The starting design is a helical minibinder of 93 residues, modelled against small ribosomal subunit protein uS15.

Target: MYLSKENKKEIFKKHGKSESDTGSAEGQIALFTARINHLTKHLKNNHKDFNTERSLVMMVGKRKSLLNYLKNKDITRYREIIKKLNLRK

Starting binder: MKDPKSLIMELFLKFLKGGDESLKDLLKEARKLLKYVKKELKEDKERRKRFEKMIKVIKRMIKLIKKDKKGDVSDKELMKEADKIFDMIHKVD

This is the structural model for those sequences.
Amino acid sequence: MYLSKENKKEIFKKHGKSESDTGSAEGQIALFTARINHLTKHLKNNHKDFNTERSLVMMVGKRKSLLNYLKNKDITRYREIIKKLNLRK
Amino acid sequence: MKDPKSLIMELFLKFLKGGDESLKDLLKEARKLLKYVKKELKEDKERRKRFEKMIKVIKRMIKLIKKDKKGDVSDKELMKEADKIFDMIHKVD
């Protein structure tokens, strides 16, 4: 896995409610965003990597589902995570 | 200069990942890329079908970006159309 166990803990600690709260919407959204950004960087040097391109599109879809869930549950938390991660509304 | 197909994929991924770039700026980039590919179509008749496929992809992407900007597309519909555009990009060659 391109993200270490330690990096995943840091992401959830920073954006979730606790280190062990891997179920928080914010933590999962941040994790997908980190993966998307990493794969985007990889594709700069490997532009014919179909599997990576497909994975990136799929992760965007999953992140959109989580963002929509958060938006419907708590609009304030949604706005905060969008701002923290510099995501387009 | 990069191959236009690669530029199409880059722009598409910029749109999907939802970073700093505004949808207005992405439309501007897409329209510039469309003009470039149309010029290449006129100048390279041996690769006419390839450039025609690229034009179709770019036009479809512009339509989706415009709908997203207006709020006229759900996330489910957006991702369904994005999967179609992805497949079309990979069928250019």

Structures and changes in binding alike are computed here, with nothing measured.

Binder helices 1 and 4 lie against a helical face of the target, with L16, M79 and F86 covering target V57 and its neighbors. The end of binder helix 1 and the following loop make backbone hydrogen bonds to target R63 and R88. This design is the first incumbent, the best so far, on which each variant builds until it is displaced.

## Variant 1: positions 13 and 18

The substitutions are L to H at position 13, which grazes target L43, L56 and V57, and G to K at position 18, which pairs backbones with target R88. Introducing them is predicted to lower binding sharply. No reliable pose emerges. Histidine may suit the greasy patch poorly, or the loop may need glycine's flexibility.

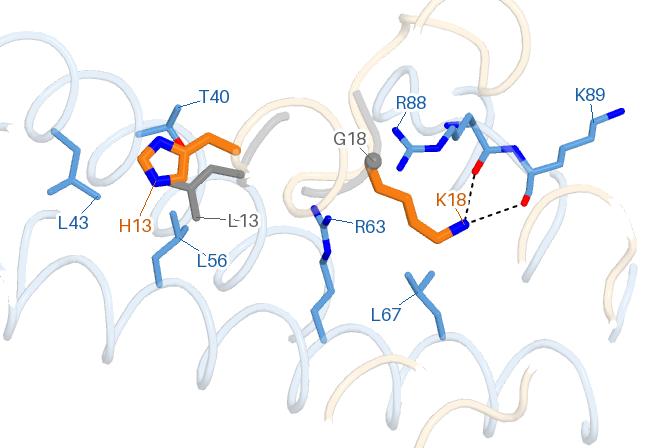
Binder G18K and L13H near target L43, L56 and R88, with old side chains gray, new ones orange and target residues blue. Here and below, any dashes link polar atoms that lie close in one sampled model; the discussion ignores those that don't recur across predictions.

## Variant 2: position 26

L to A at position 26 shortens a helix 2 residue that only brushes target R88. This leaves the modelled hold much looser. A26 has no lasting target contact, and binder L16 loses target V60. Leucine probably supports the binder's own fold.

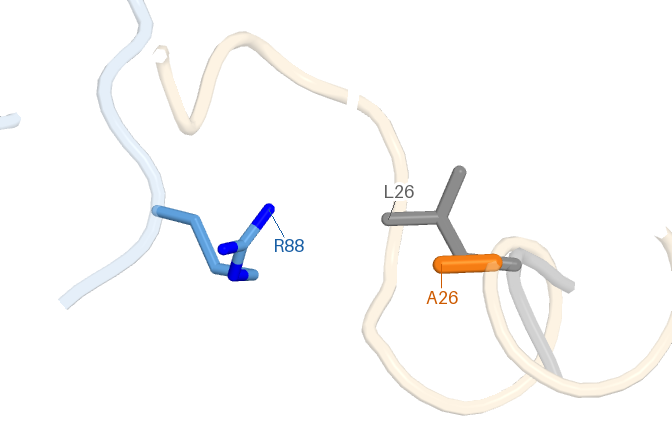
Binder L26A beside target R88.

## Variant 3: positions 26 and 86

L to I at position 26, near target R88, joins F to I at position 86, which rests on target F50, E53, R54 and V57. The computed effect on binding is unfavorable. I86 keeps only F50 and V57, and binder H90 loses its hydrogen bond to target E53. Reduced coverage is plausibly to blame, though I26 may contribute.

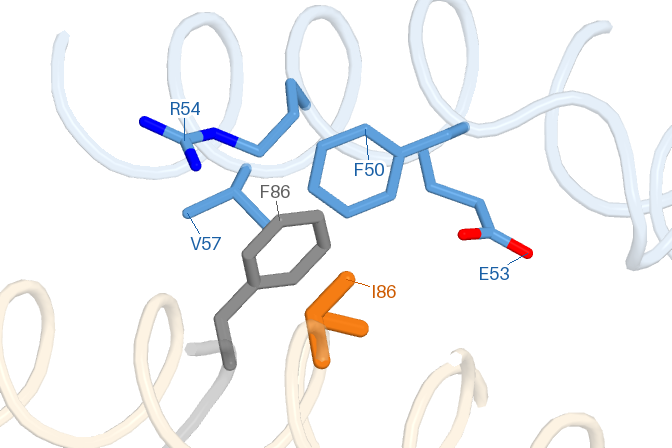
Binder F86I with target F50, E53, R54 and V57.

## Variant 4: position 22

S to T at position 22 alters a loop residue in light contact with target R88. The predicted call: better, and T22 is carried forward. The contact stays light, and binder D83 loses its salt bridge to target R54, so the contacts do not explain the gain.

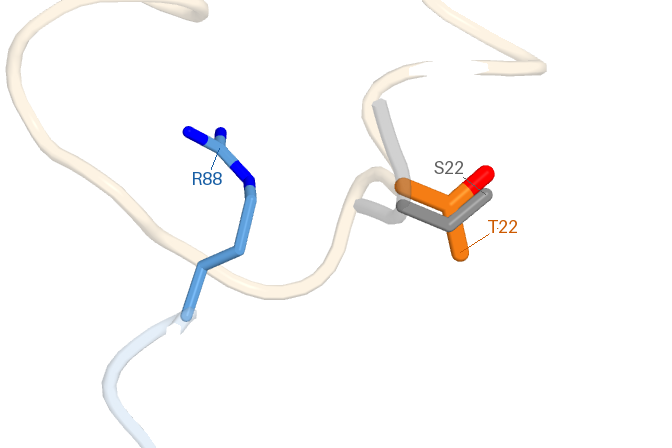
Binder S22T beside target R88.

## Variant 5: positions 19 and 26

G to P at position 19, which skims target N86 and R88, accompanies L to A at position 26, at the edge of R88. The modelled verdict is strongly unfavorable. P19 packs on target I82, L87 and R88, but the pose shifts and binder K14 and F15 lose their bonds to R88. A26 was already costly alone, so proline's share is unclear.

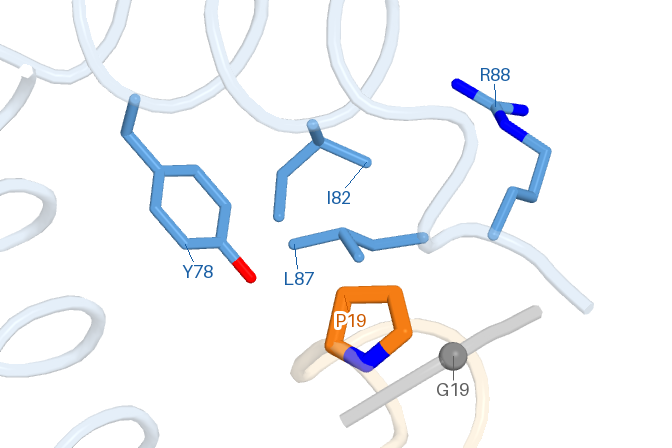
Binder G19P near target I82, L87 and R88, with the old binder laid onto the new pose.

## Variant 6: position 6

S to A at position 6 changes a residue with no persistent target contact. Binding is expected to stay level, so the incumbent remains. A6 merely grazes target H47, suggesting a peripheral site.

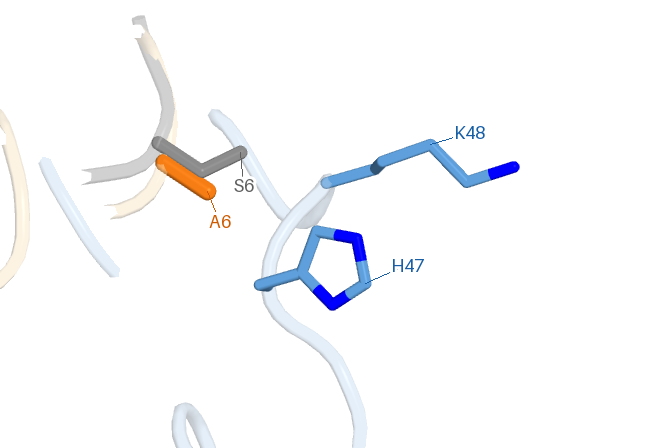
Binder S6A near target H47 and K48.

## Variant 7: positions 9 and 17

M to Q at position 9 replaces a residue lying on target E53. K to A at position 17 shortens one that touches target T40 and bonds through its backbone to R63. Introducing both is predicted to raise binding, making this the incumbent. Q9 hydrogen-bonds to target H47, A17 keeps the R63 bond, and binder D68 gains a salt bridge to target K64. Removing a positive charge near R63 may help, but neither substitution is isolated.

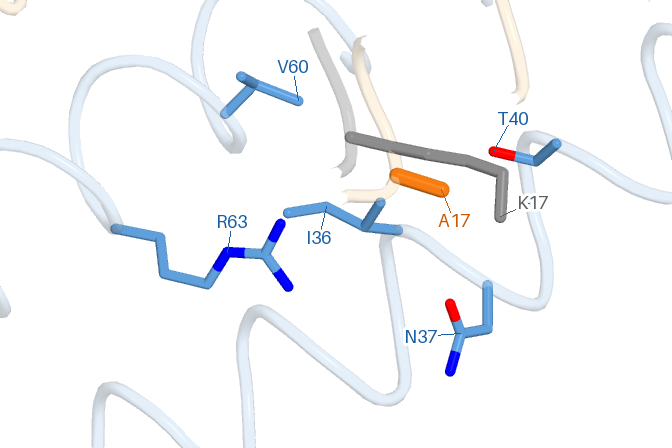
Binder K17A with target T40, V60 and R63.

## Variant 8: position 86

F to R at position 86 replaces the ring now covering target E53 and V57. The predicted hold is far looser. R86 forms a salt bridge with E53 and bonds to the backbone of target F50, but leaves V57. Polar contacts apparently cannot replace that hydrophobic cover.

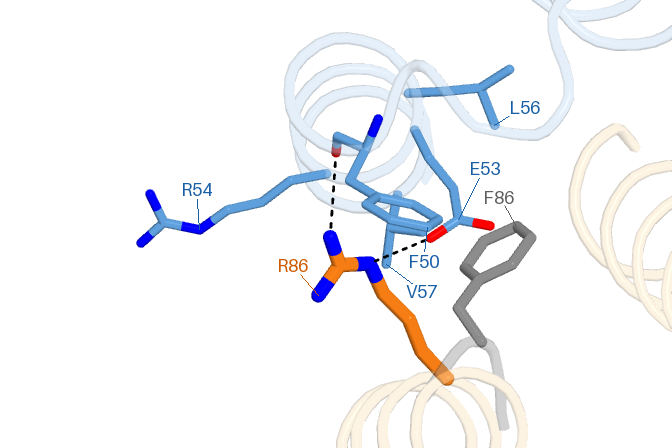
Binder F86R with target F50, E53, R54 and V57.

## Variant 9: positions 16, 23, 26 and 78

This variant makes L to F at position 16 (on target V60 and R63), L to K at 23 and L to F at 26 (both by target R88), and L to I at 78 (on V60 and K64). The computed effect is very unfavorable. F16 reaches target V57 but loses the R63 bond, I78 withdraws from V60, and binder K14 and G18 release R88. Together they probably distort the packing beneath the loop.

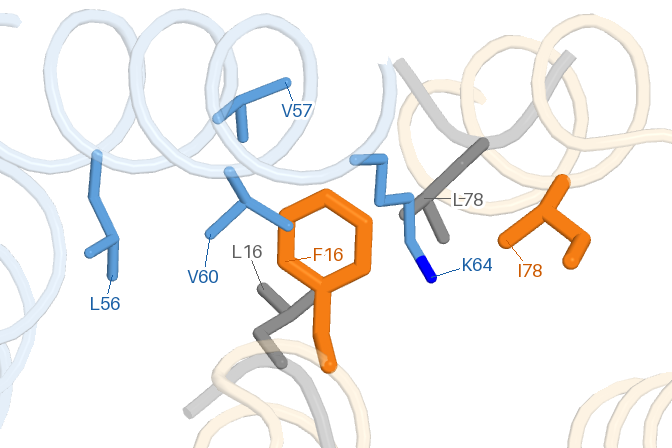
Binder L16F and L78I with target V57, V60 and K64.

## Variant 10: position 77

E to K at position 77 reverses a charge with no regular target contact. The predicted call: worse. K77 makes none either, while binder D68 loses its salt bridge to target K64. Added positive charge may be unwelcome near this basic surface.

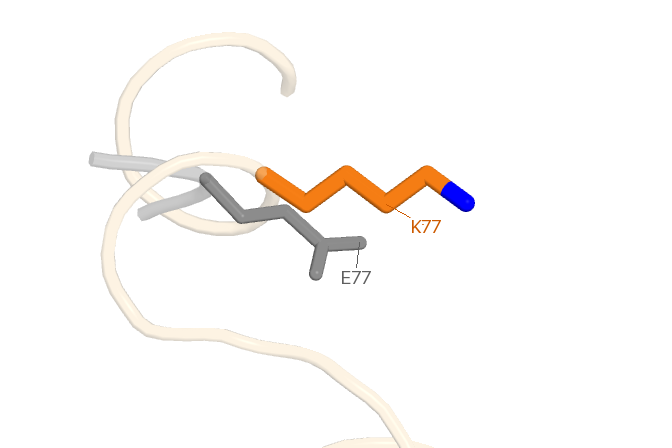
Binder E77K, with no target residue close enough to draw.

## Variant 11: position 23

L to A at position 23 trims a side chain resting on target R88. The modelled verdict is neutral, and L23 stays. A23 hardly reaches R88, but binder F15 and L26 now pack against it, perhaps compensating.

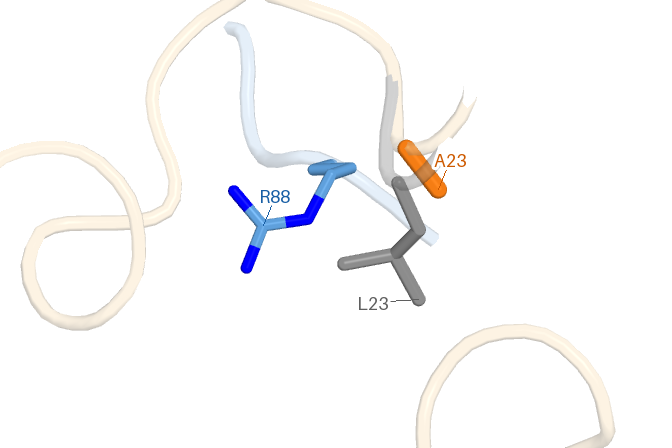
Binder L23A beside target R88.

## Variant 12: positions 14, 15, 19 and 23

The substitutions are K to H at position 14, F to V at 15, G to L at 19 and L to V at 23. The first three old residues bond to target R88 through their backbones, and L23 packs on it. Binding is expected to drop steeply. H14 turns to target K44, V23 scarcely meets R88, and binder E21 loses its R88 bond. Shrinking F15 or replacing the glycine may unsettle the loop.

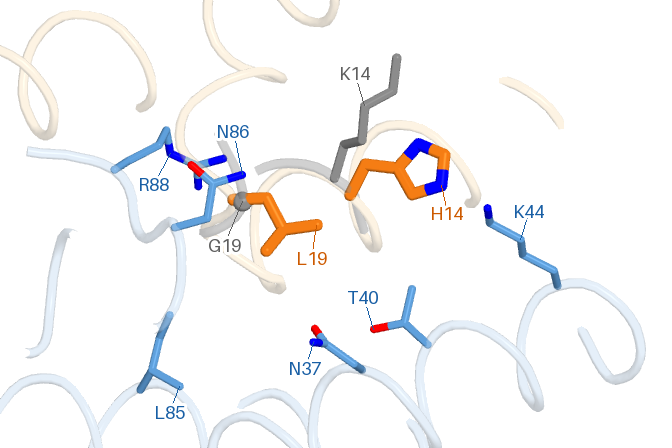
Binder G19L and K14H near target K44, N86 and R88.

## Variant 13: positions 10, 23, 73 and 82

Here come E to D at position 10 (no stable contact), L to F at 23 (on target R88), V to F at 73 (skimming target K64) and A to P at 82 (on target V57). Introducing them is predicted to weaken binding greatly. F73 packs on target K64 and N68, but the pose moves and backbone bonds to R63 and R88 are lost. Proline inside helix 4 is a likely, unisolated cause.

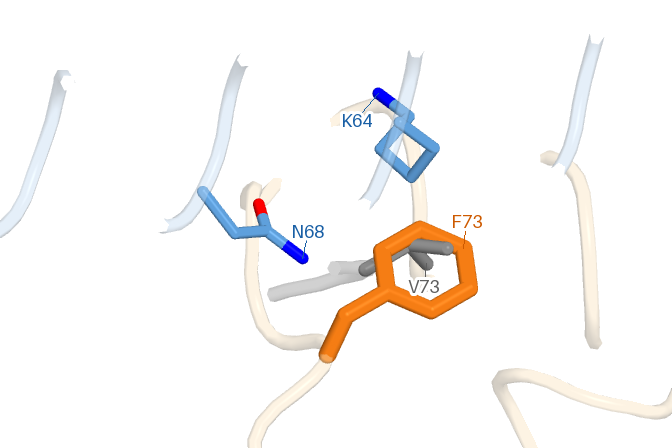
Binder V73F with target K64 and N68, with the old binder laid onto the new pose.

## Variant 14: positions 6, 14, 21 and 75

S to A at position 6, now brushing target H47, joins K to E at 14 and E to P at 21, both backbone partners of target R88, and D to A at 75, on target G61, K64 and S65. The modelled hold is tighter, and all four enter the incumbent. E14 and P21 keep the R88 bonds, and A75 stays on K64 and S65. Glutamate may complement the basic target and proline may stiffen the loop, but the credit cannot be divided.

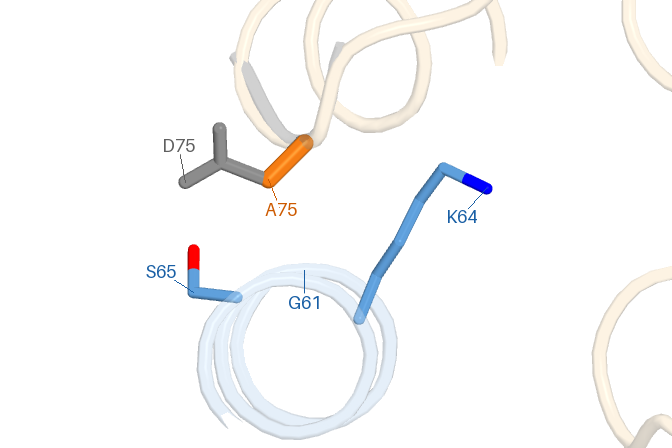
Binder D75A with target G61, K64 and S65.

## Variant 15: positions 68 and 75

D to E at position 68 lengthens the salt-bridge partner of target K64, and A to T at 75 enlarges a residue on target K64 and S65. The computed effect is neutral, so neither is kept. E68 preserves the bridge and T75 hydrogen-bonds to S65, possibly offset by binder L78 leaving target V60.

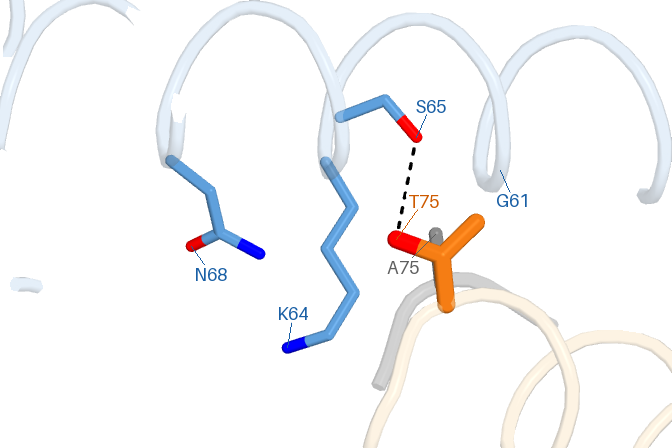
Binder A75T with target G61, K64 and S65.

## Variant 16: positions 9, 20, 22 and 92

This variant has Q to M at position 9 (on target H47), D to K at 20 (hydrogen-bonded to target N86), T to S at 22 (grazing target R88) and V to I at 92 (no sustained contact). The predicted call: no difference, and the incumbent stands. M9 still meets H47, while K20 loses the N86 bond. Two earlier substitutions are reversed without net cost, so neither Q9 nor T22 looks indispensable.

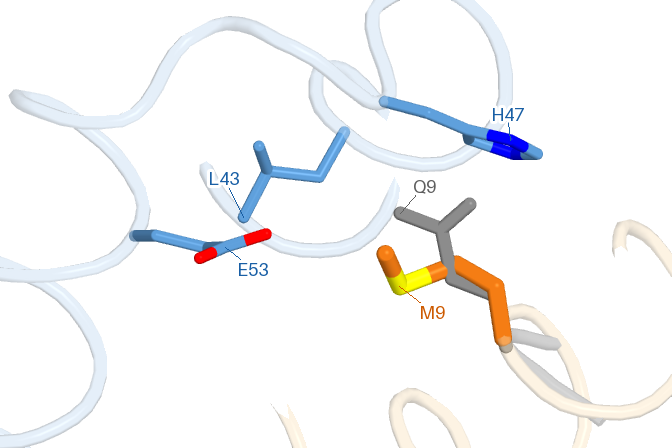
Binder Q9M with target L43, H47 and E53.

## Variant 17: positions 15 and 16

F to W at position 15 enlarges a backbone partner of target R88, and L to F at 16 enlarges the residue on target V60 and R63. The modelled verdict is heavily unfavorable. F16 spreads over target V57, V60 and K64 but again loses R63, and the pose shifts. The extra bulk probably does not fit.

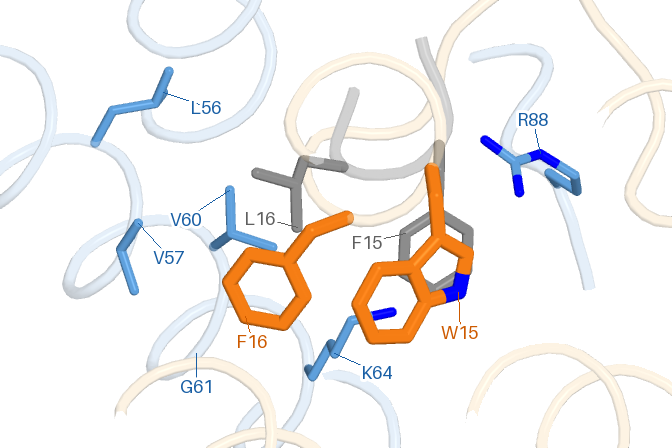
Binder L16F and F15W with target V57, V60, K64 and R88.

## Variant 18: positions 13, 14, 15 and 75

The substitutions are L to M at position 13 (on target T40, L43 and K44), E to W at 14 and F to A at 15 (both bonded to target R88), and A to L at 75 (on target K64 and S65). Binding is expected to fall substantially. The R88 bonds survive, but M13 lies on target L43 and L56, and binder L16 loses R63. Removing the ring at 15 may undermine the fold, though the other changes could contribute.

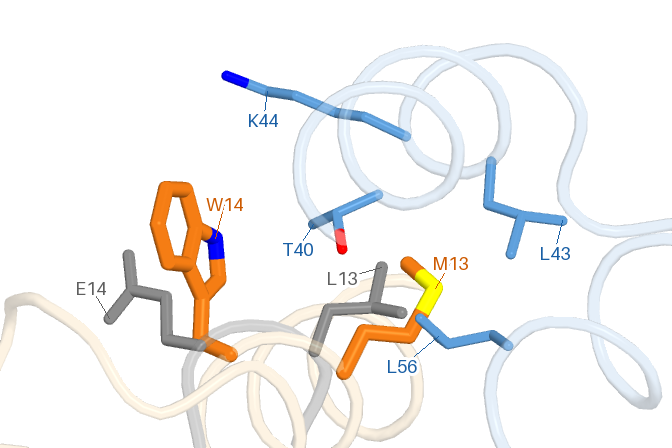
Binder L13M and E14W with target T40, L43, K44 and L56.

## What this target wants

The best design is variant 14, predicted to bind far better than the start, with a confidently modelled interface. It carries A6, Q9, E14, A17, P21, T22 and A75.

Final binder: MKDPKALIQELFLEFLAGGDPTLKDLLKEARKLLKYVKKELKEDKERRKRFEKMIKVIKRMIKLIKKDKKGDVSAKELMKEADKIFDMIHKVD

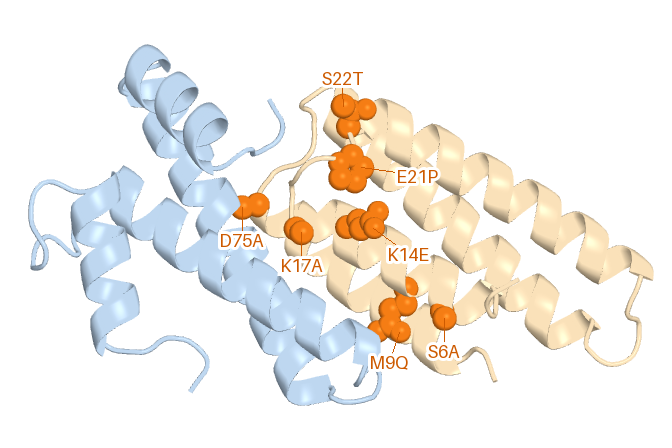
The final complex, with the target pale blue, the binder pale orange and side chains that differ from the start as orange spheres.

The predictions favor hydrophobic cover along the target's helices: binder L13 on target L43, L16 and L78 on V60, and M79, A82 and aromatic F86 on V57. Around that, binder D68 offers an acid to target K64, and H90 hydrogen-bonds to target E53.

They also favor keeping the backbone of binder positions 14 to 21 placed against target R63 and R88. Retain F15, L16, G18 and G19, although these were only changed alongside other residues, and keep L26 behind them. Binder positions 6 and 23 tolerate alanine, and the best designs use a small residue at 75.

The clearest things to avoid are alanine at binder position 26, arginine at 86 and lysine at 77. Extra bulk at 16 and proline within helix 4 are also suspect. New contacts tend not to pay when the backbone bonds to the target are lost in exchange.